# Designing a minibinder against the Bacteroidota type IV secretion protein Rhs

Target sequence: MKYLPPIIIFLLLSSANLLAQKKKEVKQHKIKSSYTTVTENGKTINEDKSVFDAKGNEIEKTNYNKEGVLTSVVKFKYNGEGDAVEELEYDAKNSLKEKRVMKYNGLGEKTEELVYDKDDKLLKKHSYTYDGKGLKTERKTVDASGKIISVKKYGYEFK

Starting binder: MSKEEILALIKLTIKEIIRNMRELRKALRRWVASSGLGEGYGDDDDDDRYSDEDRGEDPKENYERKEKEYNENIKILYEILFELIKLLLAL

Here is the predicted structure of the unmutated complex.
């Protein structure tokens, strides 16, 4: 490209500006909550409800059974890249059931997931590896002492 | 261009390459998870969440659209990065 600096600046500014504008538009729509419903036999009930932060990340999800009764509430925290780094699951009585802490590599692929019980005791840790396309290749699971309790291998066949 | 300006553009270009790579990899994982193409996918491993902008789109069509778009972007961004490095080395 003979006119590299002007063309590069234009292409980079156009691409980055468009993407930043798209993220800004999602935030400007200010979707603070959403819900789904299902209608069956003439009766309409809630299926789930979501709450979002100012960045458009889902920070809370409420799940209902087919009778419209609340079954769980999940709360999320995020890093600066928008990856979920913490999940808190509560039962219908608002009691904590489980905490998950997630870690990511620079490509946004989850490399570790730590699972804690209601008392903040570590139950297990998952570790993940990925291929060159970003598909999982292995999950290793260890208990709180670091003992390997499972190894899962992922295989793919594409046409 | 000054050295500082070239370095800033290199950093921006690398950031955009990484962003395109992240999104393409995420779209592939969503498609594989939704379709059962991968052995072992679809258990309790729920890390491939849709964004609001992708809700309702078929996961395969989403991946195929993003594959075409983001691979072309990455190709162009690598060409830009290479030219910026050549400019830096010419100082």
């Amino acid at each position: 490209m003979k006119y590299l600096p002007p063309i590069i600046i234009f292409l980079l500014l156009s691409s980055a500006n468009l993407l930043a504008q798209k993220k800004k538009e999602v935030k400007q729509h200010k979707i603070k909550s959403s819900y789904t419903t299902v209608t069956e036999n003439g009766k309409t009930i809630n299926e789930d409800k979501s709450v979002f932060d100012a960045k458009g990340n889902e920070i809370e999800k409420t799940n209902y059974n087919k009778e419209g009764v609340l079954t769980s509430v999940v709360k999320f925290k995020y890093n600066g890249e928008g990856d979920a780094v913490e999940e808190l699951e509560y039962d219908a009585k608002n009691s904590l059931k489980e905490k998950r802490v997630m870690k990511y590599n620079g490509l946004g692929e989850k490399t570790e997931e730590l699972v804690y019980d209601k008392d903040d005791k570590l139950l297990k840790k998952h570790s993940y590896t990925y291929d060159g396309k970003g598909l999982k290749t292995e999950r290793k699971t260890v208990d709180a002492s670091g003992k390997i309790i499972s190894v899962k291998k992922y295989g793919y066949e594409f046409k | 261009m000054s050295k500082e300006e070239i370095l800033a553009l290199i950093k921006l270009t690398i950031k955009e390459i990484i962003r395109n790579m992240r999104e393409l990899r995420k779209a592939l994982r969503r498609w594989v998870a939704s379709s059962g193409l991968g052995e072992g996918y679809g258990d309790d491993d729920d890390d491939d969440r849709y964004s609001d902008e992708d809700r309702g789109e078929d996961p395969k069509e989403n991946y195929e659209r993003k594959e075409k778009e983001y691979n072309e972007n990455i190709k162009i961004l690598y060409e830009i990065l290479f030219e910026l490095i050549k400019l830096l080395l010419a100082l």

All structures and binding outcomes here are computed predictions, not measurements.

## Step 1

Q: Only gains in predicted binding are worth keeping. Does the binder variant Thr13Val + Arg49Lys qualify?

A: It doesn't; predicted binding is about flat, so the starting design remains the running best. Loop residue 49 keeps its salt bridge to target Glu87 but loses target Glu58 and Phe76 as the pose shifts, suggesting those contacts are dispensable. Position 13 has little target contact either way.

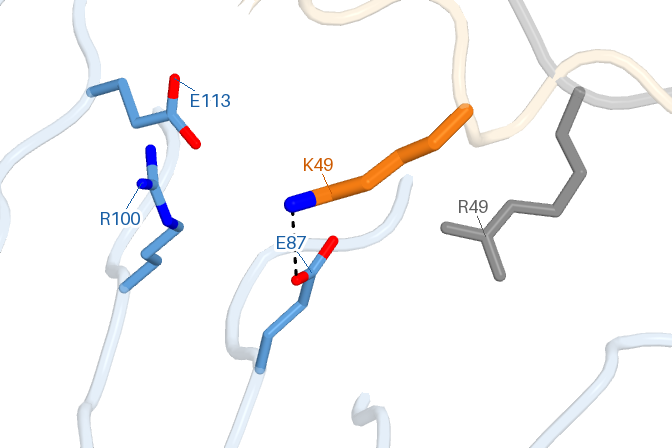
Arg49Lys near target Glu87, Arg100 and Glu113, with the old binder overlaid on the new pose (old side chain gray, new orange, target blue). Dashes in these pictures mark polar contacts in a single prediction; the text goes by what most predictions agree on, which may be fewer bonds.

## Step 2

Q: Is Leu28Gln + Glu83Lys predicted to bind worse than the running best?

A: Yes, far worse, and no reliable complex emerges. Leu28, in the binder's first helix, lies against target Lys133 and Leu135, whereas Glu83 has no stable contact. Putting a polar amide on that greasy patch is the likelier cause.

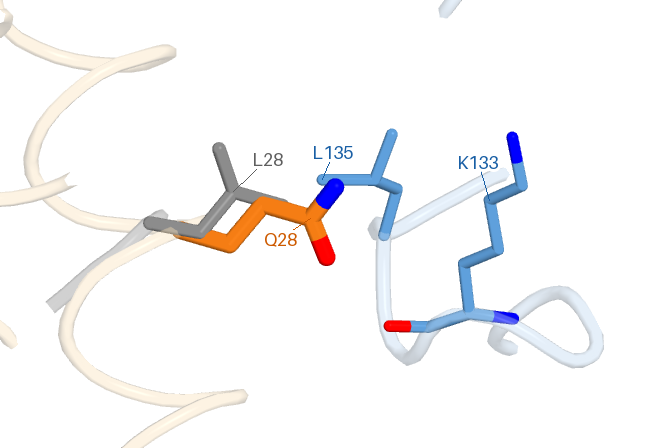
Leu28Gln with target Lys133 and Leu135.

## Step 3

Q: Should Leu28Phe + Glu53Val + Leu84Tyr bind less or more avidly than the running best?

A: Less avidly, by prediction. Phe28 keeps leucine's partners, but Val53 forfeits a salt bridge to target Lys22, and Tyr84 makes no lasting contact. The pose moves and binder Tyr41 loses its hydrogen bonds, perhaps because phenylalanine is too bulky.

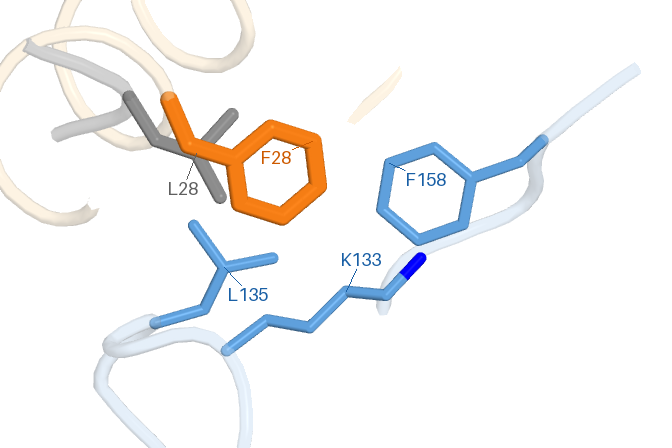
Leu28Phe with target Lys133, Leu135 and Phe158.

## Step 4

Q: Does Arg19Tyr + Arg22Met + Trp31Ile qualify as an improvement?

A: It doesn't; predicted binding goes down. Met22 still touches target Leu107 but cannot replace arginine's salt bridge to target Asp83. Tyr19 gains a hydrogen bond to target Lys22, and Ile31 has no regular partner. The lost charge pair may matter, as may the binder loop slipping from target Lys152 and Gly155.

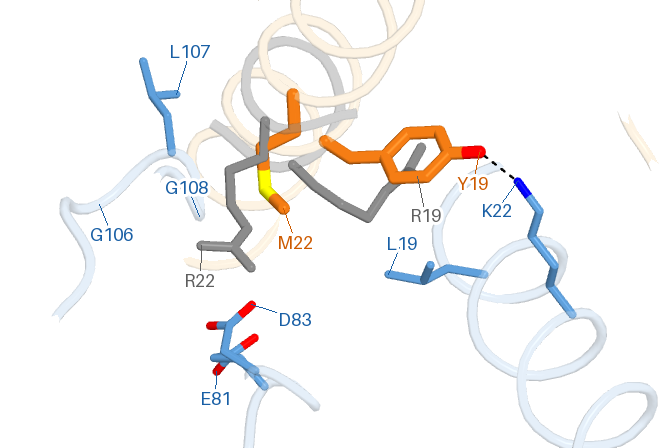
Arg22Met and Arg19Tyr near target Lys22, Asp83 and Leu107.

## Step 5

Q: Is Met1Ala + Arg29Asn expected to bind worse than the running best?

A: Yes, far worse, with no dependable pose. Met1 has no stable contact, but Arg29 reaches from the first helix to target Glu109, Leu135 and the Gly134 backbone. Asparagine is probably too short to do the same, and it lacks the charge.

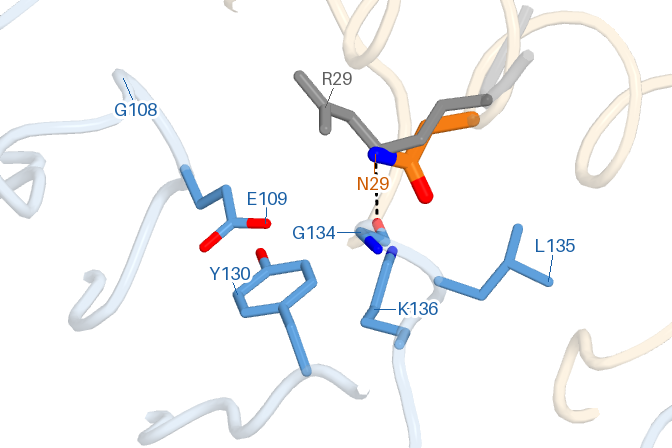
Arg29Asn with target Glu109, Gly134 and Leu135.

## Step 6

Q: Does Gly38Ala + Ser51Thr bind less or more avidly in the model?

A: More avidly, and it becomes the running best. Gly38 only grazes target Tyr156, whereas Ala38 rests against it, plausibly through the added methyl. Position 51 stays uninvolved. Binder Asp44 also gains a salt bridge to target Lys136, although loop residues 39 and 41 give up hydrogen bonds.

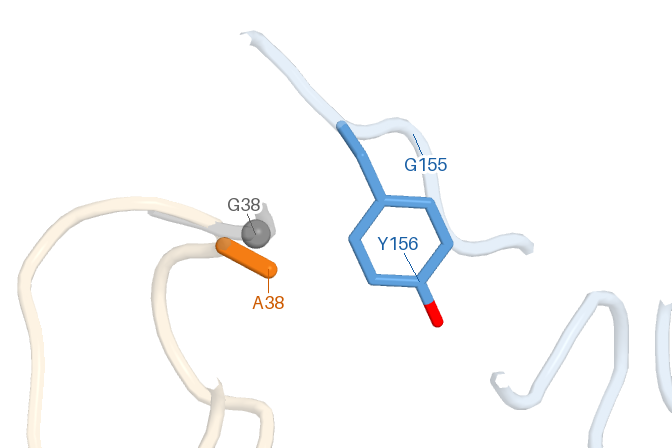
Gly38Ala with target Gly155 and Tyr156.

## Step 7

Q: Does Arg25Thr + Tyr41Trp earn a place by improving binding?

A: It doesn't; predicted binding falls sharply and no pose is trustworthy. Arg25 pairs with target Glu109, hydrogen-bonds to the Gly132 backbone and lies along Leu107, Lys133 and Gly134. Binder Tyr41 nestles against target Lys136, Tyr154 and Tyr156. Threonine's short reach or tryptophan's bulk could be responsible.

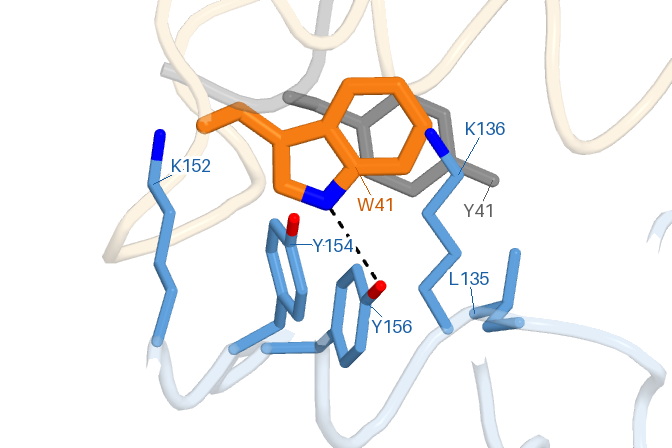
Tyr41Trp with target Lys136, Tyr154 and Tyr156.

## Step 8

Q: Is Val32Trp + Gly40Asp + Asp46Thr predicted to be worse than the running best?

A: Yes, it is worse. Trp32 keeps valine's partners, target Leu135, Tyr156 and Phe158. Asp40 trades a backbone hydrogen bond to target Lys152 for a salt bridge, and Thr46 only brushes the surface. The pose shifts and binder Leu37 and Tyr41 lose contacts, suggesting that the larger side chains crowd them.

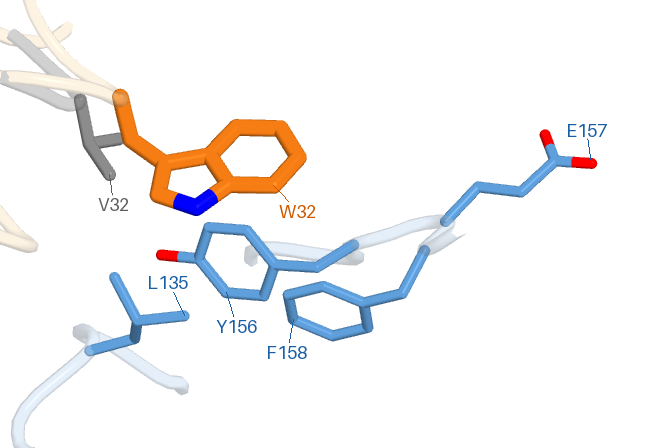
Val32Trp with target Leu135, Tyr156 and Phe158.

## Step 9

Q: Is Glu39Lys + Asp46Arg + Arg49Pro expected to bind less or more avidly?

A: More avidly, so all three mutations carry forward. Asp46 hardly meets the target, but Arg46 forms salt bridges with its Glu87, Glu89 and Glu98. Matching this acidic cluster probably outweighs repulsion from target Arg100. Pro49 keeps target Phe76 and adds Ala84, while position 39 has no stable contact. In the shifted pose, binder Asp44 pairs with target Arg100 and Lys124.

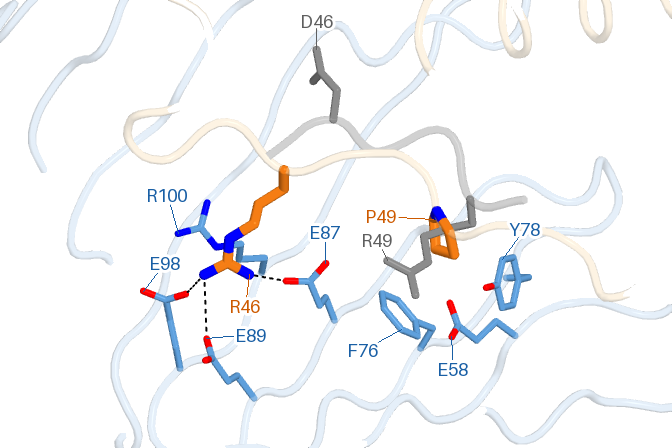
Asp46Arg and Arg49Pro with target Phe76, Glu87, Glu89, Glu98 and Arg100.

## Step 10

Q: Does Asp45Ser + Arg55Leu + Ile80Ala make the cut?

A: It doesn't; predicted binding drops steeply. Ser45 loses aspartate's salt bridges to target Arg139 and Lys152 and its hydrogen bond to Tyr154. Leu55 loses target Asp48, Ser50 and Phe52. Ala80, in the second helix, keeps target Leu11 but not Ile8. Removing an acid from a basic patch looks costly, but these losses cannot be separated.

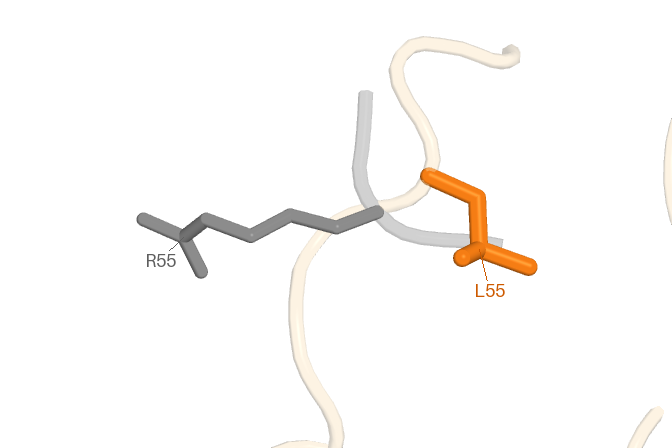
Arg55Leu, with the old binder overlaid on the new pose and no target residue near enough to draw.

## Step 11

Q: Is Met1Ile + Trp31Tyr + Pro49Lys worse than the running best?

A: Yes, it is predicted to be worse. Positions 1 and 31 offer almost no contact before or after. Lys49 retains target Phe76 but loses Ala84, and the pose shifts, breaking binder Asp44's salt bridges. Proline's rigidity may help hold the loop in place.

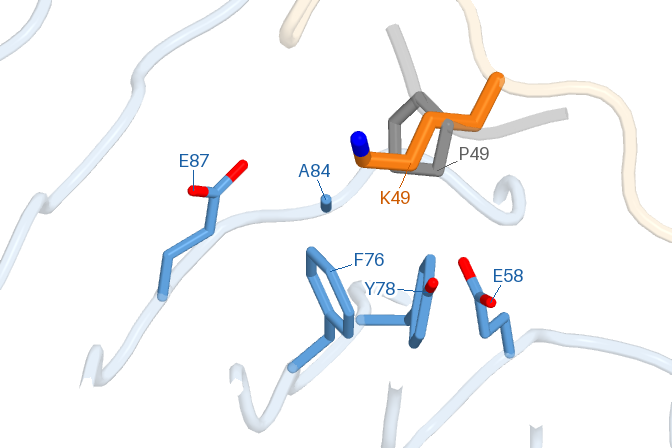
Pro49Lys with target Phe76 and Ala84.

## Step 12

Q: Should Leu9Glu + Leu28Ile + Leu37Gln bind less or more avidly?

A: Less avidly, in the model. Glu9 loses faint contacts with target Leu4 and Leu12, Ile28 keeps target Lys133 and Leu135, and Gln37 gains target Phe158. Binder Asp44 loses a hydrogen bond to target His126, but the contacts do not clearly explain the decline.

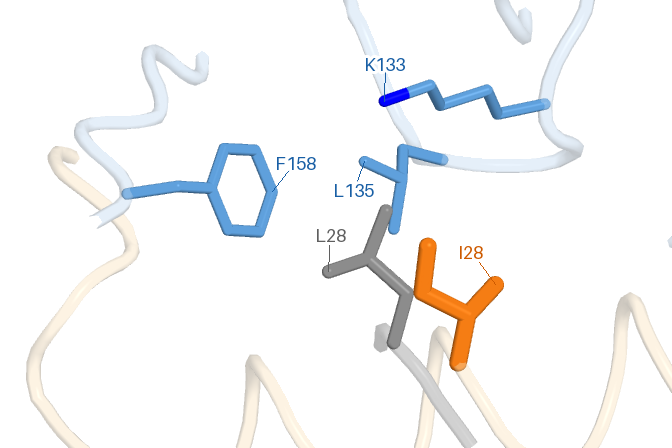
Leu28Ile with target Lys133, Leu135 and Phe158.

## Step 13

Q: Does Asp52Ala + Arg55Ala + Glu79Ala qualify as a gain?

A: It qualifies; predicted binding goes up, making this the running best. Ala52 keeps target Phe52 and Gly56 and adds Ile31, a nonpolar setting that plausibly suits it better than an acid. Ala55 retains target Phe52 but gives up arginine's polar bonds, and Ala79 skims target Leu11. Binder Leu37 gains a backbone hydrogen bond with target Glu157.

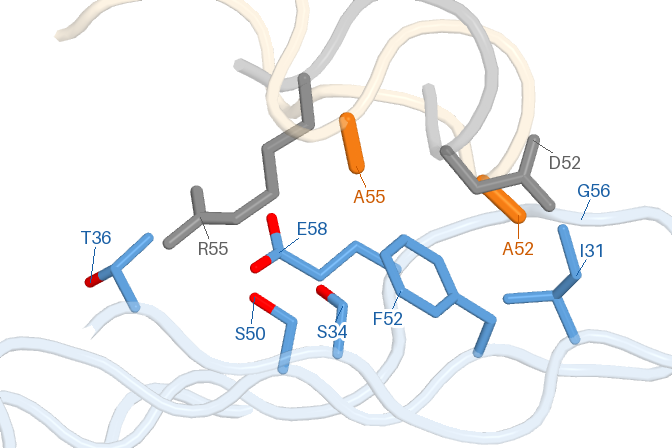
Asp52Ala and Arg55Ala with target Ile31, Phe52 and Gly56.

## Step 14

Q: Is Asp45Gln + Arg46His + Ala55Tyr predicted to bind worse?

A: Yes, it is worse. Gln45 abandons target Lys136, Arg139, Lys152 and Tyr154. His46 hydrogen-bonds to target Glu87 and Arg100 but loses arginine's salt bridges. Tyr55 adds target Asp48 and Ser50, which apparently does not make up for the missing charges.

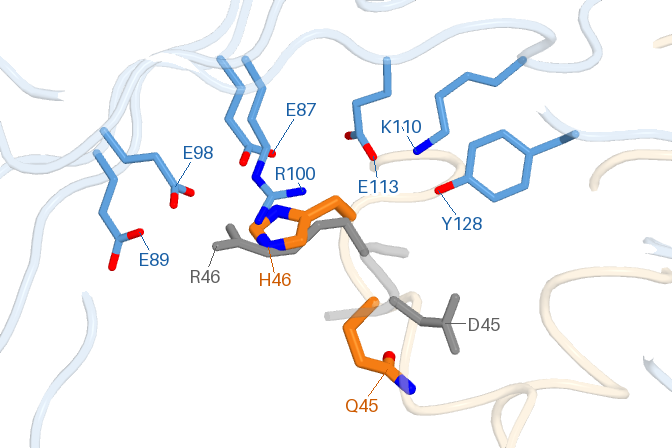
Arg46His and Asp45Gln near target Glu87, Glu89, Glu98 and Arg100.

## Step 15

Q: Does Arg22His + Asp44Arg + Ala52Met bind less or more avidly than the running best?

A: Far less avidly, by prediction. His22 keeps target Leu107 but loses Asp83 and the Glu81 backbone. Arg44 loses target Arg100, Lys124 and His126, as expected for a positive charge facing basic residues. Met52 swaps target Ile31 for Lys30. The lost salt bridges are the likeliest cause.

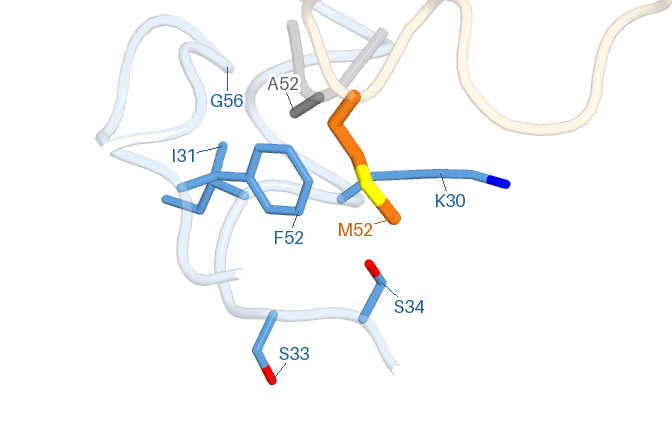
Ala52Met with target Lys30, Ile31, Phe52 and Gly56.

## Step 16

Q: Is Ile18Asp + Glu83Met + Leu91Phe worth keeping?

A: It isn't; predicted binding goes down. Met83 touches target Ile8 just as glutamate does, and Phe91 has no stable contact. Asp18, like isoleucine, only grazes target Leu107, but binder Met21 and Arg25 lose their hold on that residue. A charge beside this hydrophobic spot may disturb it.

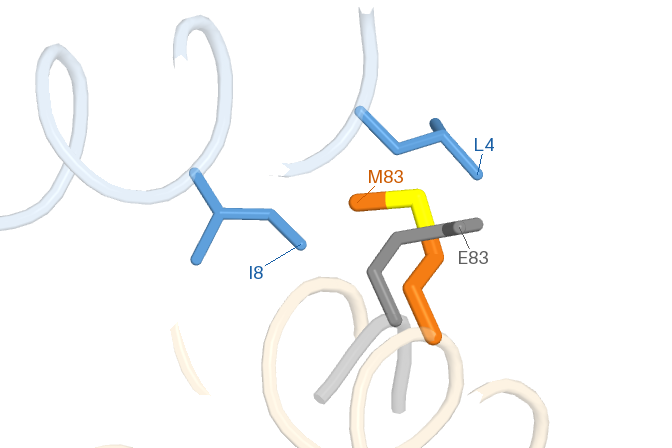
Glu83Met with target Leu4 and Ile8.

## Step 17

Q: Is Arg25Asn + Asp47Pro expected to bind worse than the running best?

A: Yes, it is worse. Asn25 still touches target Lys133 and Gly134 but loses Leu107, Glu109 and Gly132. Position 47 has no stable contact either way. Together with step 7, this suggests that position 25 needs arginine's length and charge.

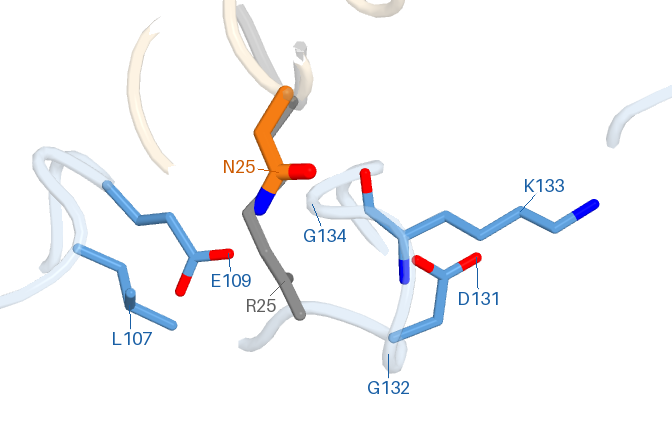
Arg25Asn with target Leu107, Glu109, Gly132, Lys133 and Gly134.

## What this target wants

The best design comes from step 13 and carries Gly38Ala + Glu39Lys + Asp46Arg + Arg49Pro + Ser51Thr + Asp52Ala + Arg55Ala + Glu79Ala. It is predicted to bind far better than the start, with a confidently modelled interface.

Final binder: MSKEEILALIKLTIKEIIRNMRELRKALRRWVASSGLAKGYGDDDRDDPYTAEDAGEDPKENYERKEKEYNENIKILYAILFELIKLLLAL

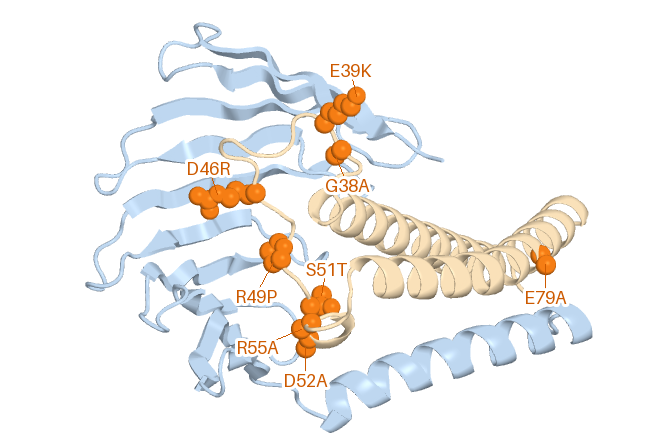
The final complex, with the target pale blue, the binder pale orange and side chains that differ from the start as orange spheres.

Every step combines mutations, so preferences at single positions are inferences. On the binder's first helix, the predictions favor arginines at 22, 25 and 29, which reach target Asp83, Glu109 and nearby backbone atoms. They also favor moderate hydrophobic side chains: Met21 against target Leu107, and Leu28 and Val32 around target Leu135. On the second helix, Ile80 covers target Leu11 and Leu12.

In the binder's loop, the predictions favor Ala38 and Tyr41 against target Tyr156, followed by charges that complement the surface. Asp44 faces target Arg100 and Lys124, Asp45 faces target Lys136, Arg139 and Lys152, and Arg46 faces the target's glutamate cluster. Compact Pro49, Ala52 and Ala55 suit the nonpolar patches at target Phe76 and Phe52.

The predictions argue against shortening the helix arginines, neutralizing or reversing the charges at 44 to 46, replacing Leu28, and putting tryptophan at 32 or 41.